Side-chain replacements in a nanobody against a YgiT-family protein

The target is a putative zinc finger/helix-turn-helix protein of the YgiT family, from Eubacteriales.

Target sequence: MRKITFDKNLRNLRKMYGMSMSDLGKIINVSKQSISKYENGCYPSFHIVTSIAEYFNYSLDDLVYGDIESDPDKDSLKFLNFLDQKLDVLKKEVNLFNKEINLKIDDAKREIFKSVEIKDTNSK

Starting nanobody, numbered sequentially along the chain: QVQLQESGGGLVQPGGSLRLSCIASGRTSSIGAMGWFRQVPGKERTFVSGIGWSTGTTYYVNSVKGRFTISRDRAKNTVYLQMNSLKPEDTAVYYCAAFDSYTNEEYWGQGTQVTVSS

Co-folded model of the target and the binder:
């Protein structure tokens, strides 16, 4: 029977990415206390395990049975790829938000310019 | 499969500079990060610097910060390491590595020797 190392792996992943237990709990919608329990041998439900695996881009096999070390030098490119993907998503979200704001600004300018346009035509 | 080819190693005096290049070929469409590792005989290979392929986010170990600069050319599938202010402790075989975000596998080059000596 393979040894389950999930609790150690979760702790090491959290530390590798510089996250508090509260930070990770917010990401996967569990309490800080739940994260503490998971890191100390209380195994979460399957959907929580899969959420963690998906967030960190790990296979379930590696997360549950693997040997994930907290040394960033060993997994440096995997960590950098993870960070790059999250940053790329954030950049796209910011760009979409900026487009929405600019559309609202353009709408407001059109209403203001309707009023100014009437005045400007009369002052000619 | 991704193949990596390093170039630019050599012999240089302390305080000198070298620029390493690494070209990726093969199935490169899912490369998510590339970087450089180095190995001194009898020791484990250690990370030096990396760059995220989409955003260009960079990372450096403390011993090379301010001296080494990593960059990439996505059109050429090439990563570069500009090494300035070289020290004898930078002497090592430098390996290029690529991380494939689809397969979660790392691919390695053959290495290029960098020697910093008087």
């Amino acid at each position: 029977m393979r040894k389950i190392t999930f609790d150690k792996n979760l702790r090491n992943l959290r530390k590798m990415y510089g996250m508090s237990m509260s930070d990770l709990g917010k990401i996967i919608n569990v309490s800080k206390q739940s994260i503490s329990k998971y890191e100390n041998g209380c195994y979460p439900s399957f959907h929580i395990v899969t959420s963690i695996a998906e967030y960190f881009n790990y296979s379930l096999d590696d997360l549950v049975y693997g040997d994930i070390e907290s040394d960033p030098d060993k997994d440096s490119l995997k960590f950098l790829n993870f960070l790059d993907q999250k940053l790329d998503v954030l950049k796209k979200e910011v760009n979409l938000f900026n487009k929405e704001i600019n559309l609202k600004i353009d709408d407001a300018k059109r209403e203001i310019f309707k009023s100014v346009e009437i005045k400007d035509t009369n002052s000619k | 499969q991704v193949q990596l080819q390093e170039s630019g190693g050599g012999l240089v005096q302390p305080g000198g500079s070298l620029r390493l290049s690494c070209i990726a070929s093969g199935r490169t469409s899912s490369i998510g990060a590339m970087g450089w590792f180095r190995q001194v005989p009898g020791k484990e290979r250690t990370f030096v610097s990396g760059i995220g392929w989409s955003t260009g986010t960079t990372y450096y170990v403390n011993s090379v910060k301010g001296r080494f600069t990593i960059s990439r050319d996505r059109a050429k599938n090439t990563v570069y390491l500009q090494m300035n202010s070289l020290k004898p402790e930078d002497t090592a075989v430098y390996y290029c590595a690529a991380f494939d975000s689809y397969t979660n596998e790392e691919y390695w080059g053959q290495g290029t020797q960098v020697t910093v000596s008087s």

All structures and binding effects described here are predicted by a model, and none is an experimental result.

The first mutant, Gly52Ala + Thr57Ser, is predicted to diminish binding relative to the starting nanobody, which serves as the reference. Both positions are in CDR2, where Gly52 grazes target Leu80 and Asp84, and Thr57 rests against target Leu87. Alanine may crowd a tight spot, or serine may miss the methyl group that threonine offers to leucine. The mutant has no reliable pose, so these possibilities cannot be separated.

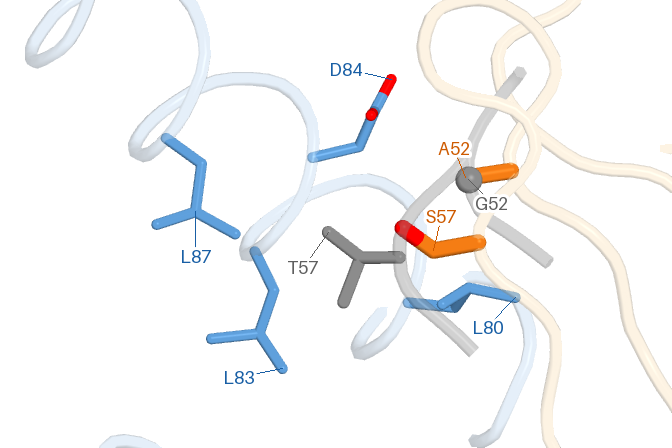
Gly52Ala + Thr57Ser near target Leu80, Leu83, Asp84 and Leu87, with old side chains gray, new ones orange and target residues blue. Each close-up shows one of several predicted models, with close polar atoms joined by dashes; a bond that most other predictions lack is treated as absent in the text.

Gly50Tyr, also in CDR2, leaves predicted binding about the same. Glycine only brushes target Leu77 and Leu80, whereas tyrosine lies against Leu80 and hydrogen-bonds to target Asn81 and Asp84. The pose shifts, however. Binder Phe47 trades target Asp73 and Ser76 for Asp75 and Leu80, and binder Thr57 gains a hydrogen bond to Asp84 while binder Ser54 loses its backbone bond there. Gains and losses seem to cancel, and the reference stays.

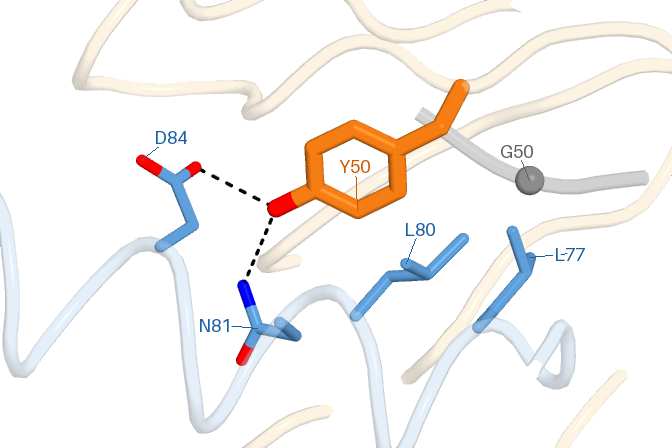
Gly50Tyr with target Leu77, Leu80, Asn81 and Asp84.

Gly32Asp + Glu106Asp is strongly disfavored by the calculation. Gly32 in CDR1 sits at the edge of contact with target Asn81 and Asp84, and Glu106 in CDR3 just reaches target Lys74 and Leu77. One replacement adds negative charge near an acidic residue, and the other shortens an acid near a lysine. Either could be costly, but no dependable pose emerges to show how.

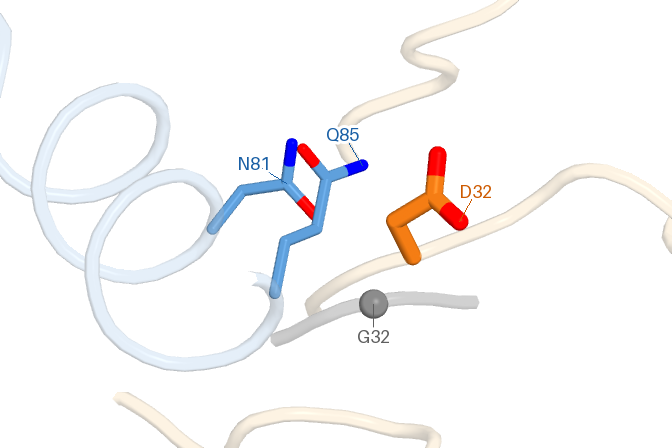
Gly32Asp with target Asn81 and Gln85.

Gly32Asp alone is predicted to diminish binding sharply, again without a reliable pose. The replacement at binder position 106 is therefore not needed for a large loss. In this reference, the loop may depend on the small size or backbone freedom of glycine, or the new carboxylate may be repelled by target Asp84.

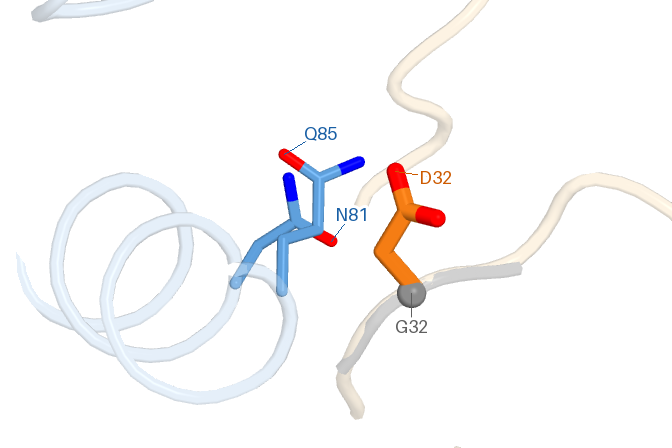
Gly32Asp laid onto the reference pose, with target Asn81 and Gln85.

For Gly32Val + Ala97Arg, the prediction is diminished binding. Valine brings a branched, uncharged side chain to the CDR1 site near target Asn81 and Asp84. Arginine puts a long, charged one in CDR3, where alanine lightly touches the hydrophobic target Leu77. Crowding is plausible at either site, but the pose is uncertain and neither replacement can be singled out.

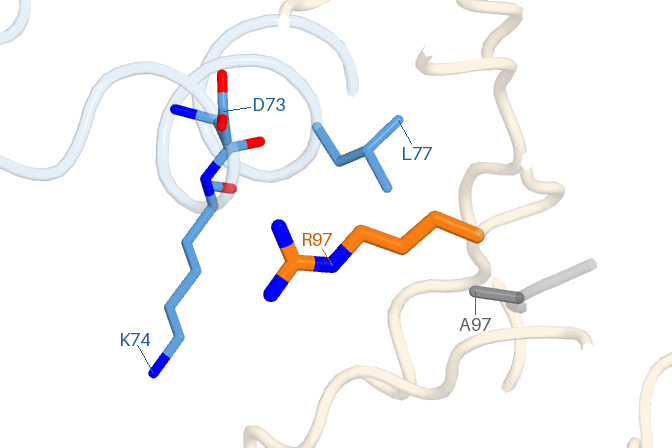
Ala97Arg with target Asp73, Lys74 and Leu77.

Ser54Glu makes little difference to the calculation and is not kept. This CDR2 serine hydrogen-bonds to target Asp84 through its backbone and to target Asp88 through its hydroxyl. Glutamate keeps the backbone bond and lies against Asp88, bringing like charges together. Tolerance of such a poor pairing suggests that the backbone matters more here than the side chain.

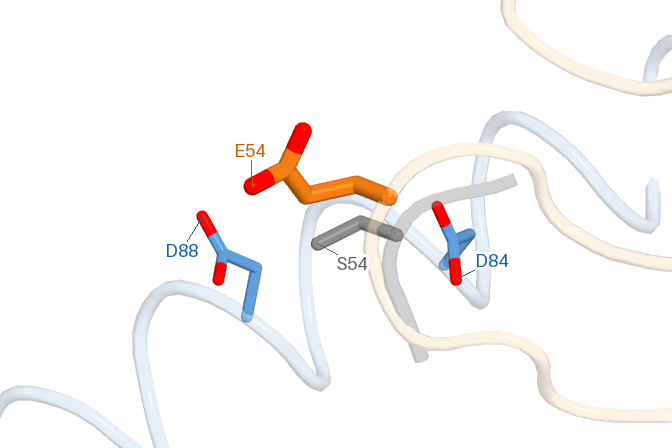
Ser54Glu with target Asp84 and Asp88.

Thr55Ile is predicted to boost binding and becomes the reference. The CDR2 threonine hydrogen-bonds to target Asp84 through both hydroxyl and backbone, and touches target Leu87 and Asp88. Isoleucine gives up the hydroxyl but keeps the backbone bond and the packing on Leu87 and Asp88. Around it, binder Trp53 and Gly56 gain backbone hydrogen bonds to Asp84, and binder Ser54 settles against Asp88. A hydrophobic side chain probably suits Leu87 better, while the loop backbone takes over the polar work.

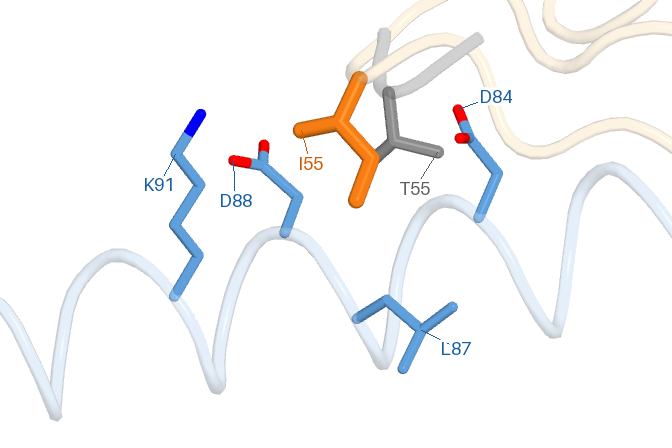
Thr55Ile with target Asp84, Leu87, Asp88 and Lys91.

With Tyr102Arg added to the Ile55 reference, predicted binding is essentially unchanged. Neither side chain holds a steady contact with the target from this CDR3 position, which probably explains why exchanging an aromatic ring for a positive charge has so little effect. The reference keeps tyrosine.

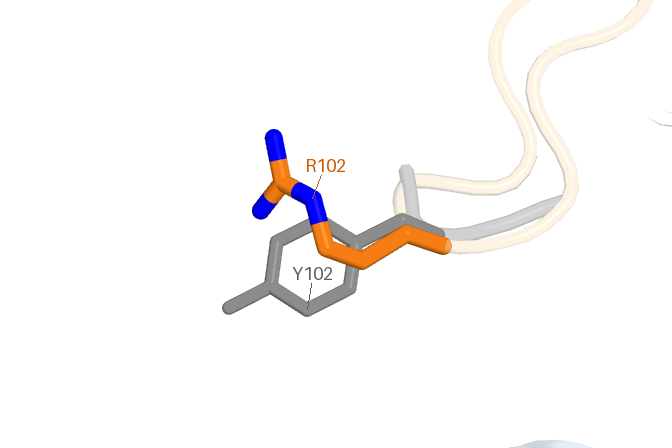
Tyr102Arg, with the old binder laid onto the new pose and no target residue close enough to draw.

Gly32Asp, now made alongside Ile55, is neutral in the calculation and is not carried forward. The aspartate skims target Asn81 and Gln85, rather than Asn81 and Asp84. Binder Phe47 and Tyr59 pick up target Asp75, while binder Ala33, Phe47 and Ser54 lose their packing on target Asn81, Ser76 and Asp88, respectively. The replacement that was so costly before is now tolerated, perhaps because a better-seated CDR2 lets the interface adjust. An effect seen in one background need not hold in another.

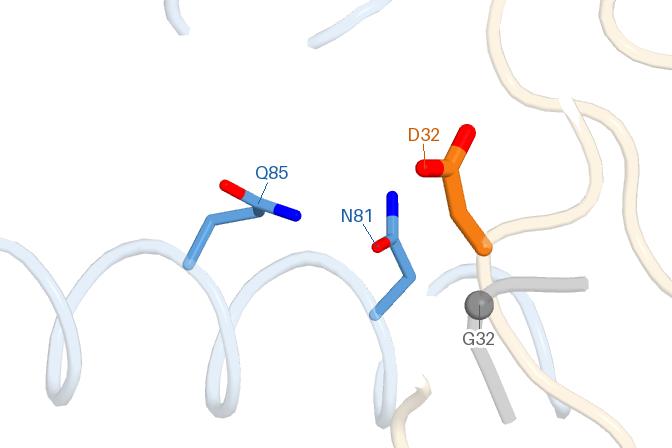
Gly32Asp with target Asn81 and Gln85.

Phe99Tyr is neither favored nor disfavored by the calculation. Both rings pack from CDR3 against target Leu77, Lys78 and Asn81, and the added hydroxyl hydrogen-bonds to target Asn57. Such a bond may only repay the cost of taking the polar groups away from water. Phe99 stays in the reference.

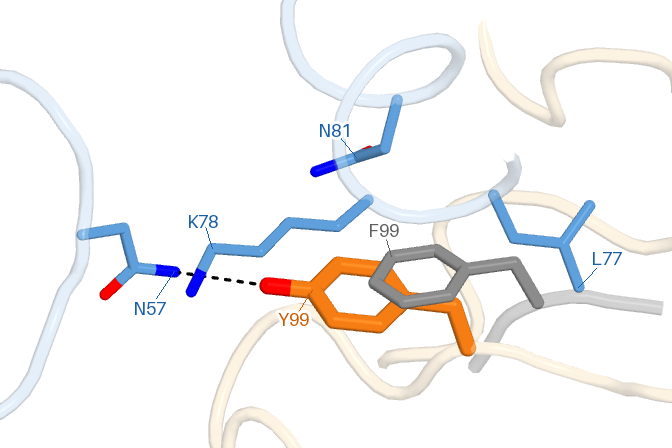
Phe99Tyr with target Asn57, Leu77, Lys78 and Asn81.

Ser54Arg + Thr57Ile gives about the same predicted binding as the reference, which stands. Arg54 exchanges the serine's hydrogen bond to target Asp88 for one to target Asn81, and lies along target Gln85 and Asp88. In this reference, Thr57 packs on target Leu80, Leu83 and Asp84. Isoleucine extends that packing to target Leu87 and keeps the backbone bond to Asp84, but cannot make the hydroxyl's bond to it. Binder Trp53 also loses its backbone bond to Asp84, so the extra packing may be offset by lost polar contacts.

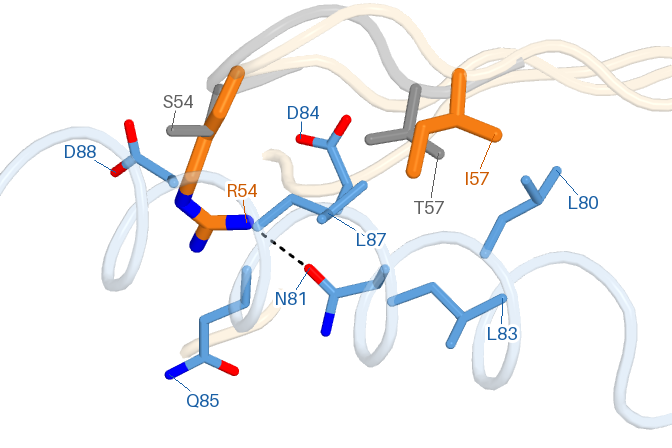
Ser54Arg + Thr57Ile with target Leu80, Asn81, Leu83, Asp84, Gln85, Leu87 and Asp88.

Ser54Arg + Tyr102Arg has no appreciable effect in the calculation and is not kept. Arg54 again bonds to target Asn81, retains the backbone bond to target Asp84 and rests on target Gln85 and Asp88, while Arg102 finds no lasting partner. Arginine near an aspartate looks attractive on paper, but no salt bridge appears, and position 54 seems largely indifferent to charge.

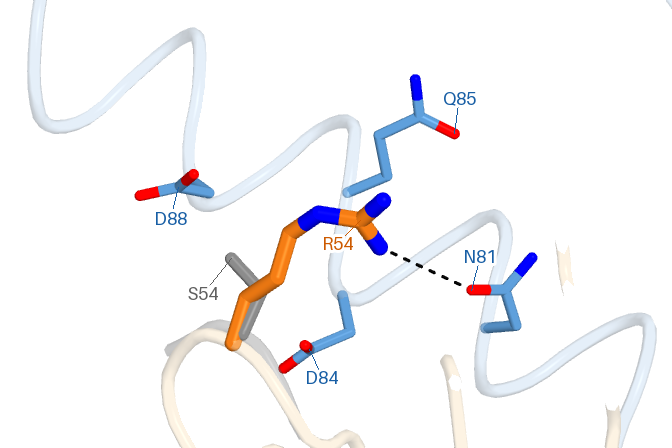
Ser54Arg with target Asn81, Asp84, Gln85 and Asp88.

Gly32Tyr is disfavored by the calculation. A large ring replaces the glycine near target Asn81 and Asp84, and the mutant cannot be placed with confidence. Since this reference tolerates aspartate, the site evidently accepts some side chain, but tyrosine may exceed the available room.

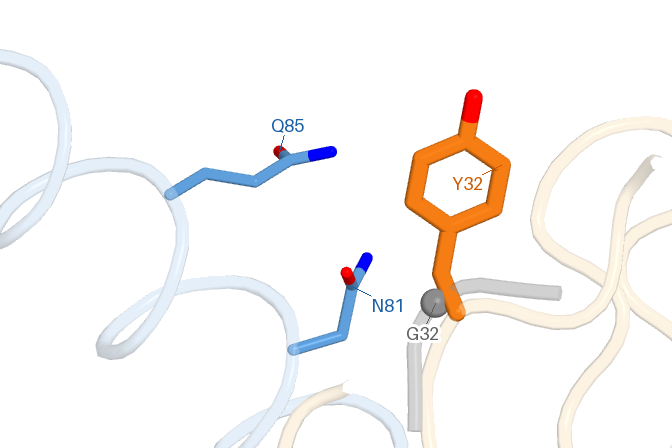
Gly32Tyr with target Asn81 and Gln85.

For Gly52Arg + Gly56Asn, binding is predicted to diminish greatly. Gly52 lies close to target Leu80 and Asp84, and the Gly56 backbone hydrogen-bonds to Asp84. Glycine permits close approach and backbone angles that other residues resist, so losing both may distort the CDR2 turn. No trustworthy pose is available to check this. Both mutants that replace Gly52 fare worse, although each carries another replacement.

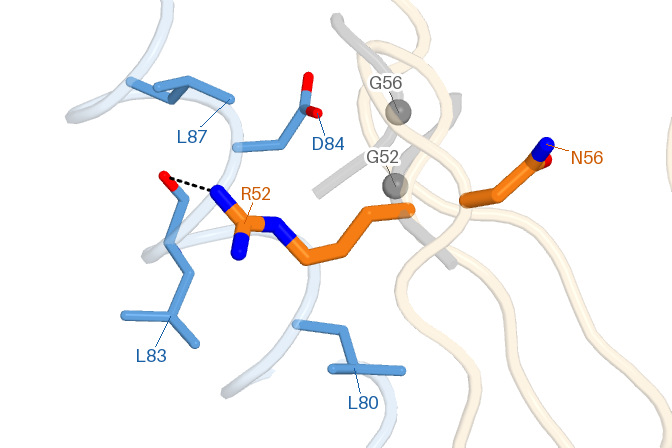
Gly52Arg + Gly56Asn with target Leu80, Leu83, Asp84 and Leu87.

Ser54Thr leaves the prediction level, and serine is retained. Threonine keeps the backbone bond to target Asp84 and the packing on target Asp88, but loses the hydrogen bond to Asp88. Farther away, binder Phe47 gains a backbone bond to target Asp73. Every residue tried at position 54 preserves the bond to Asp84, which probably accounts for the site's tolerance.

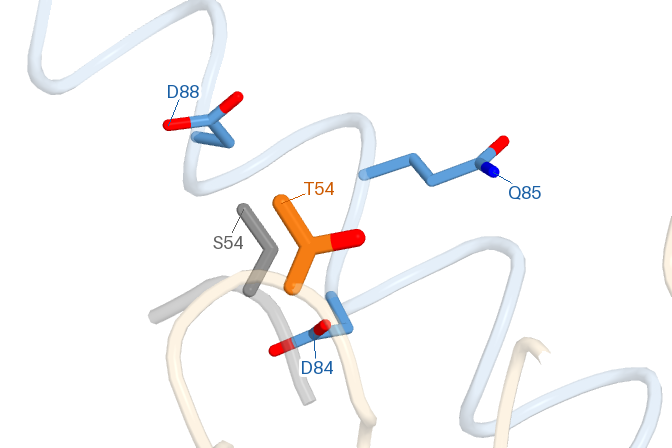
Ser54Thr with target Asp84, Gln85 and Asp88.

Ile55Leu + Phe99Val is favored by the calculation, and both replacements enter the reference. Leucine makes the same contacts as isoleucine, with a backbone bond to target Asp84 and packing on target Leu87 and Asp88. Valine keeps the ring's contacts with target Leu77 and Asn81 but no longer reaches target Lys78. Binder Thr57 loses touch with target Leu83, while binder Asp100 gains a backbone bond to Asn81, and binder Ser101 gains backbone bonds to Asn81 and target Gln85. A smaller residue at 99 may let CDR3 lie closer to the helix, though neither replacement is tested alone.

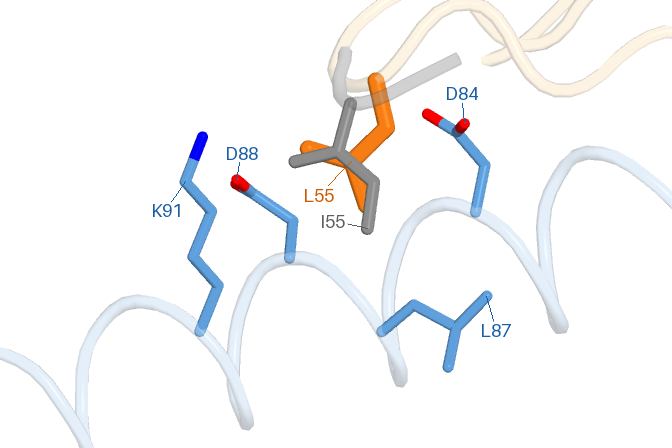
Ile55Leu with target Asp84, Leu87, Asp88 and Lys91.

Gly50Ala + Leu55Tyr is predicted to diminish binding by a large margin. Ala50 packs on target Leu77, and Tyr55 keeps the leucine's contacts while adding packing on target Asp84 and Lys91. Over in CDR3, however, binder Asn104 loses its packing and its backbone-to-backbone hydrogen bond with target Asn57. Added bulk in CDR2 may tilt the nanobody away from that loop, but the blame cannot be assigned to one replacement. More contact at the mutated sites does not guarantee a better interface.

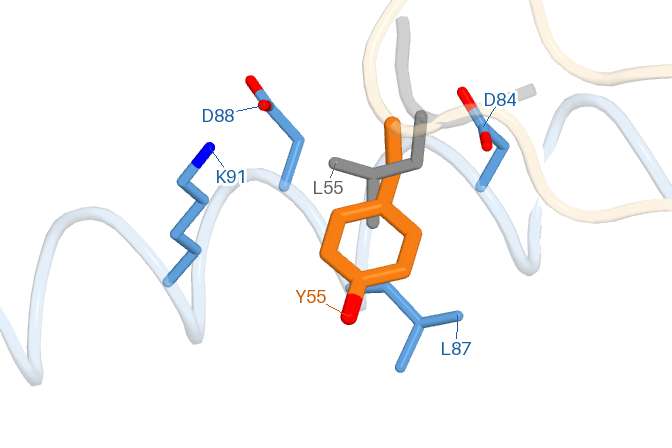
Leu55Tyr with target Asp84, Leu87, Asp88 and Lys91.

Tyr59Leu + Tyr102Arg is predicted to boost binding, and both replacements are kept. At position 59 in CDR2, leucine packs on target Leu80 as tyrosine does. At 102, both side chains only graze target Asn57 and Tyr58. Binder Ser101 loses a side-chain hydrogen bond to target Gln85, so the contacts do not explain the gain. Leucine may fit Leu80 better, and Tyr102Arg alone is neutral in an earlier reference, but Tyr59Leu is never isolated.

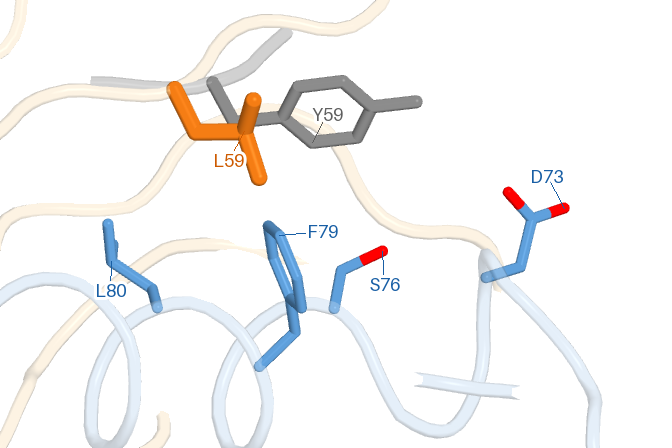
Tyr59Leu with target Asp73, Ser76, Phe79 and Leu80.

The best design overall is thus Thr55Leu + Tyr59Leu + Phe99Val + Tyr102Arg relative to the start. It is predicted to bind far better than the starting nanobody, with moderate confidence in the modelled interface.

Its sequence: QVQLQESGGGLVQPGGSLRLSCIASGRTSSIGAMGWFRQVPGKERTFVSGIGWSLGTTLYVNSVKGRFTISRDRAKNTVYLQMNSLKPEDTAVYYCAAVDSRTNEEYWGQGTQVTVSS

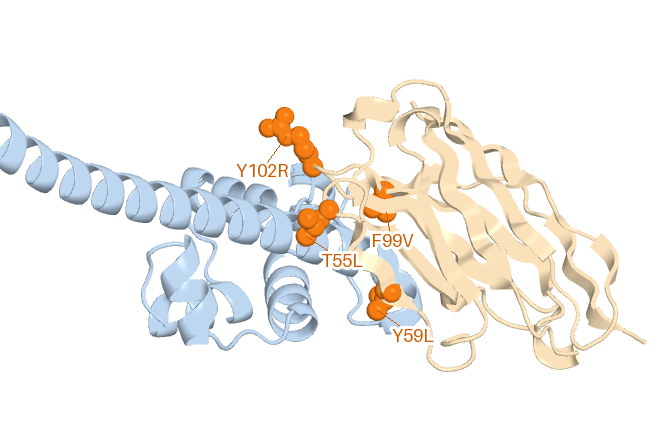
The whole final complex, with the target pale blue, the binder pale orange and side chains that differ from the start as orange spheres.

The predictions favor a binder that covers the helical face running from target Asp73 to Asp88, with hydrophobic side chains against its leucines. Binder Ala33, Phe37 and Val99 meet target Leu77, binder Thr57 and Leu59 meet target Leu80, and binder Leu55 meets target Leu87, while framework Phe47 covers target Asp73 and Ser76. The clearest preference is for a branched hydrophobic side chain at binder position 55. Aliphatic residues at 59 and 99 are also favored, though only as parts of paired replacements.

The target's polar groups are served largely by backbone. Binder residues 54 to 57 surround target Asp84, aided by the Thr57 hydroxyl, and binder residues 100 and 101 bond to target Asn81, with 101 also reaching Gln85. Binder Asn104 holds target Asn57, and binder Glu106 forms a salt bridge with target Lys78. Binder position 54 accepts varied side chains, and 102 accepts tyrosine or arginine. The predictions favor keeping glycine at binder positions 32, 52 and 56, and avoiding bulk that disturbs the CDR2 turn or draws CDR3 away from target Asn57.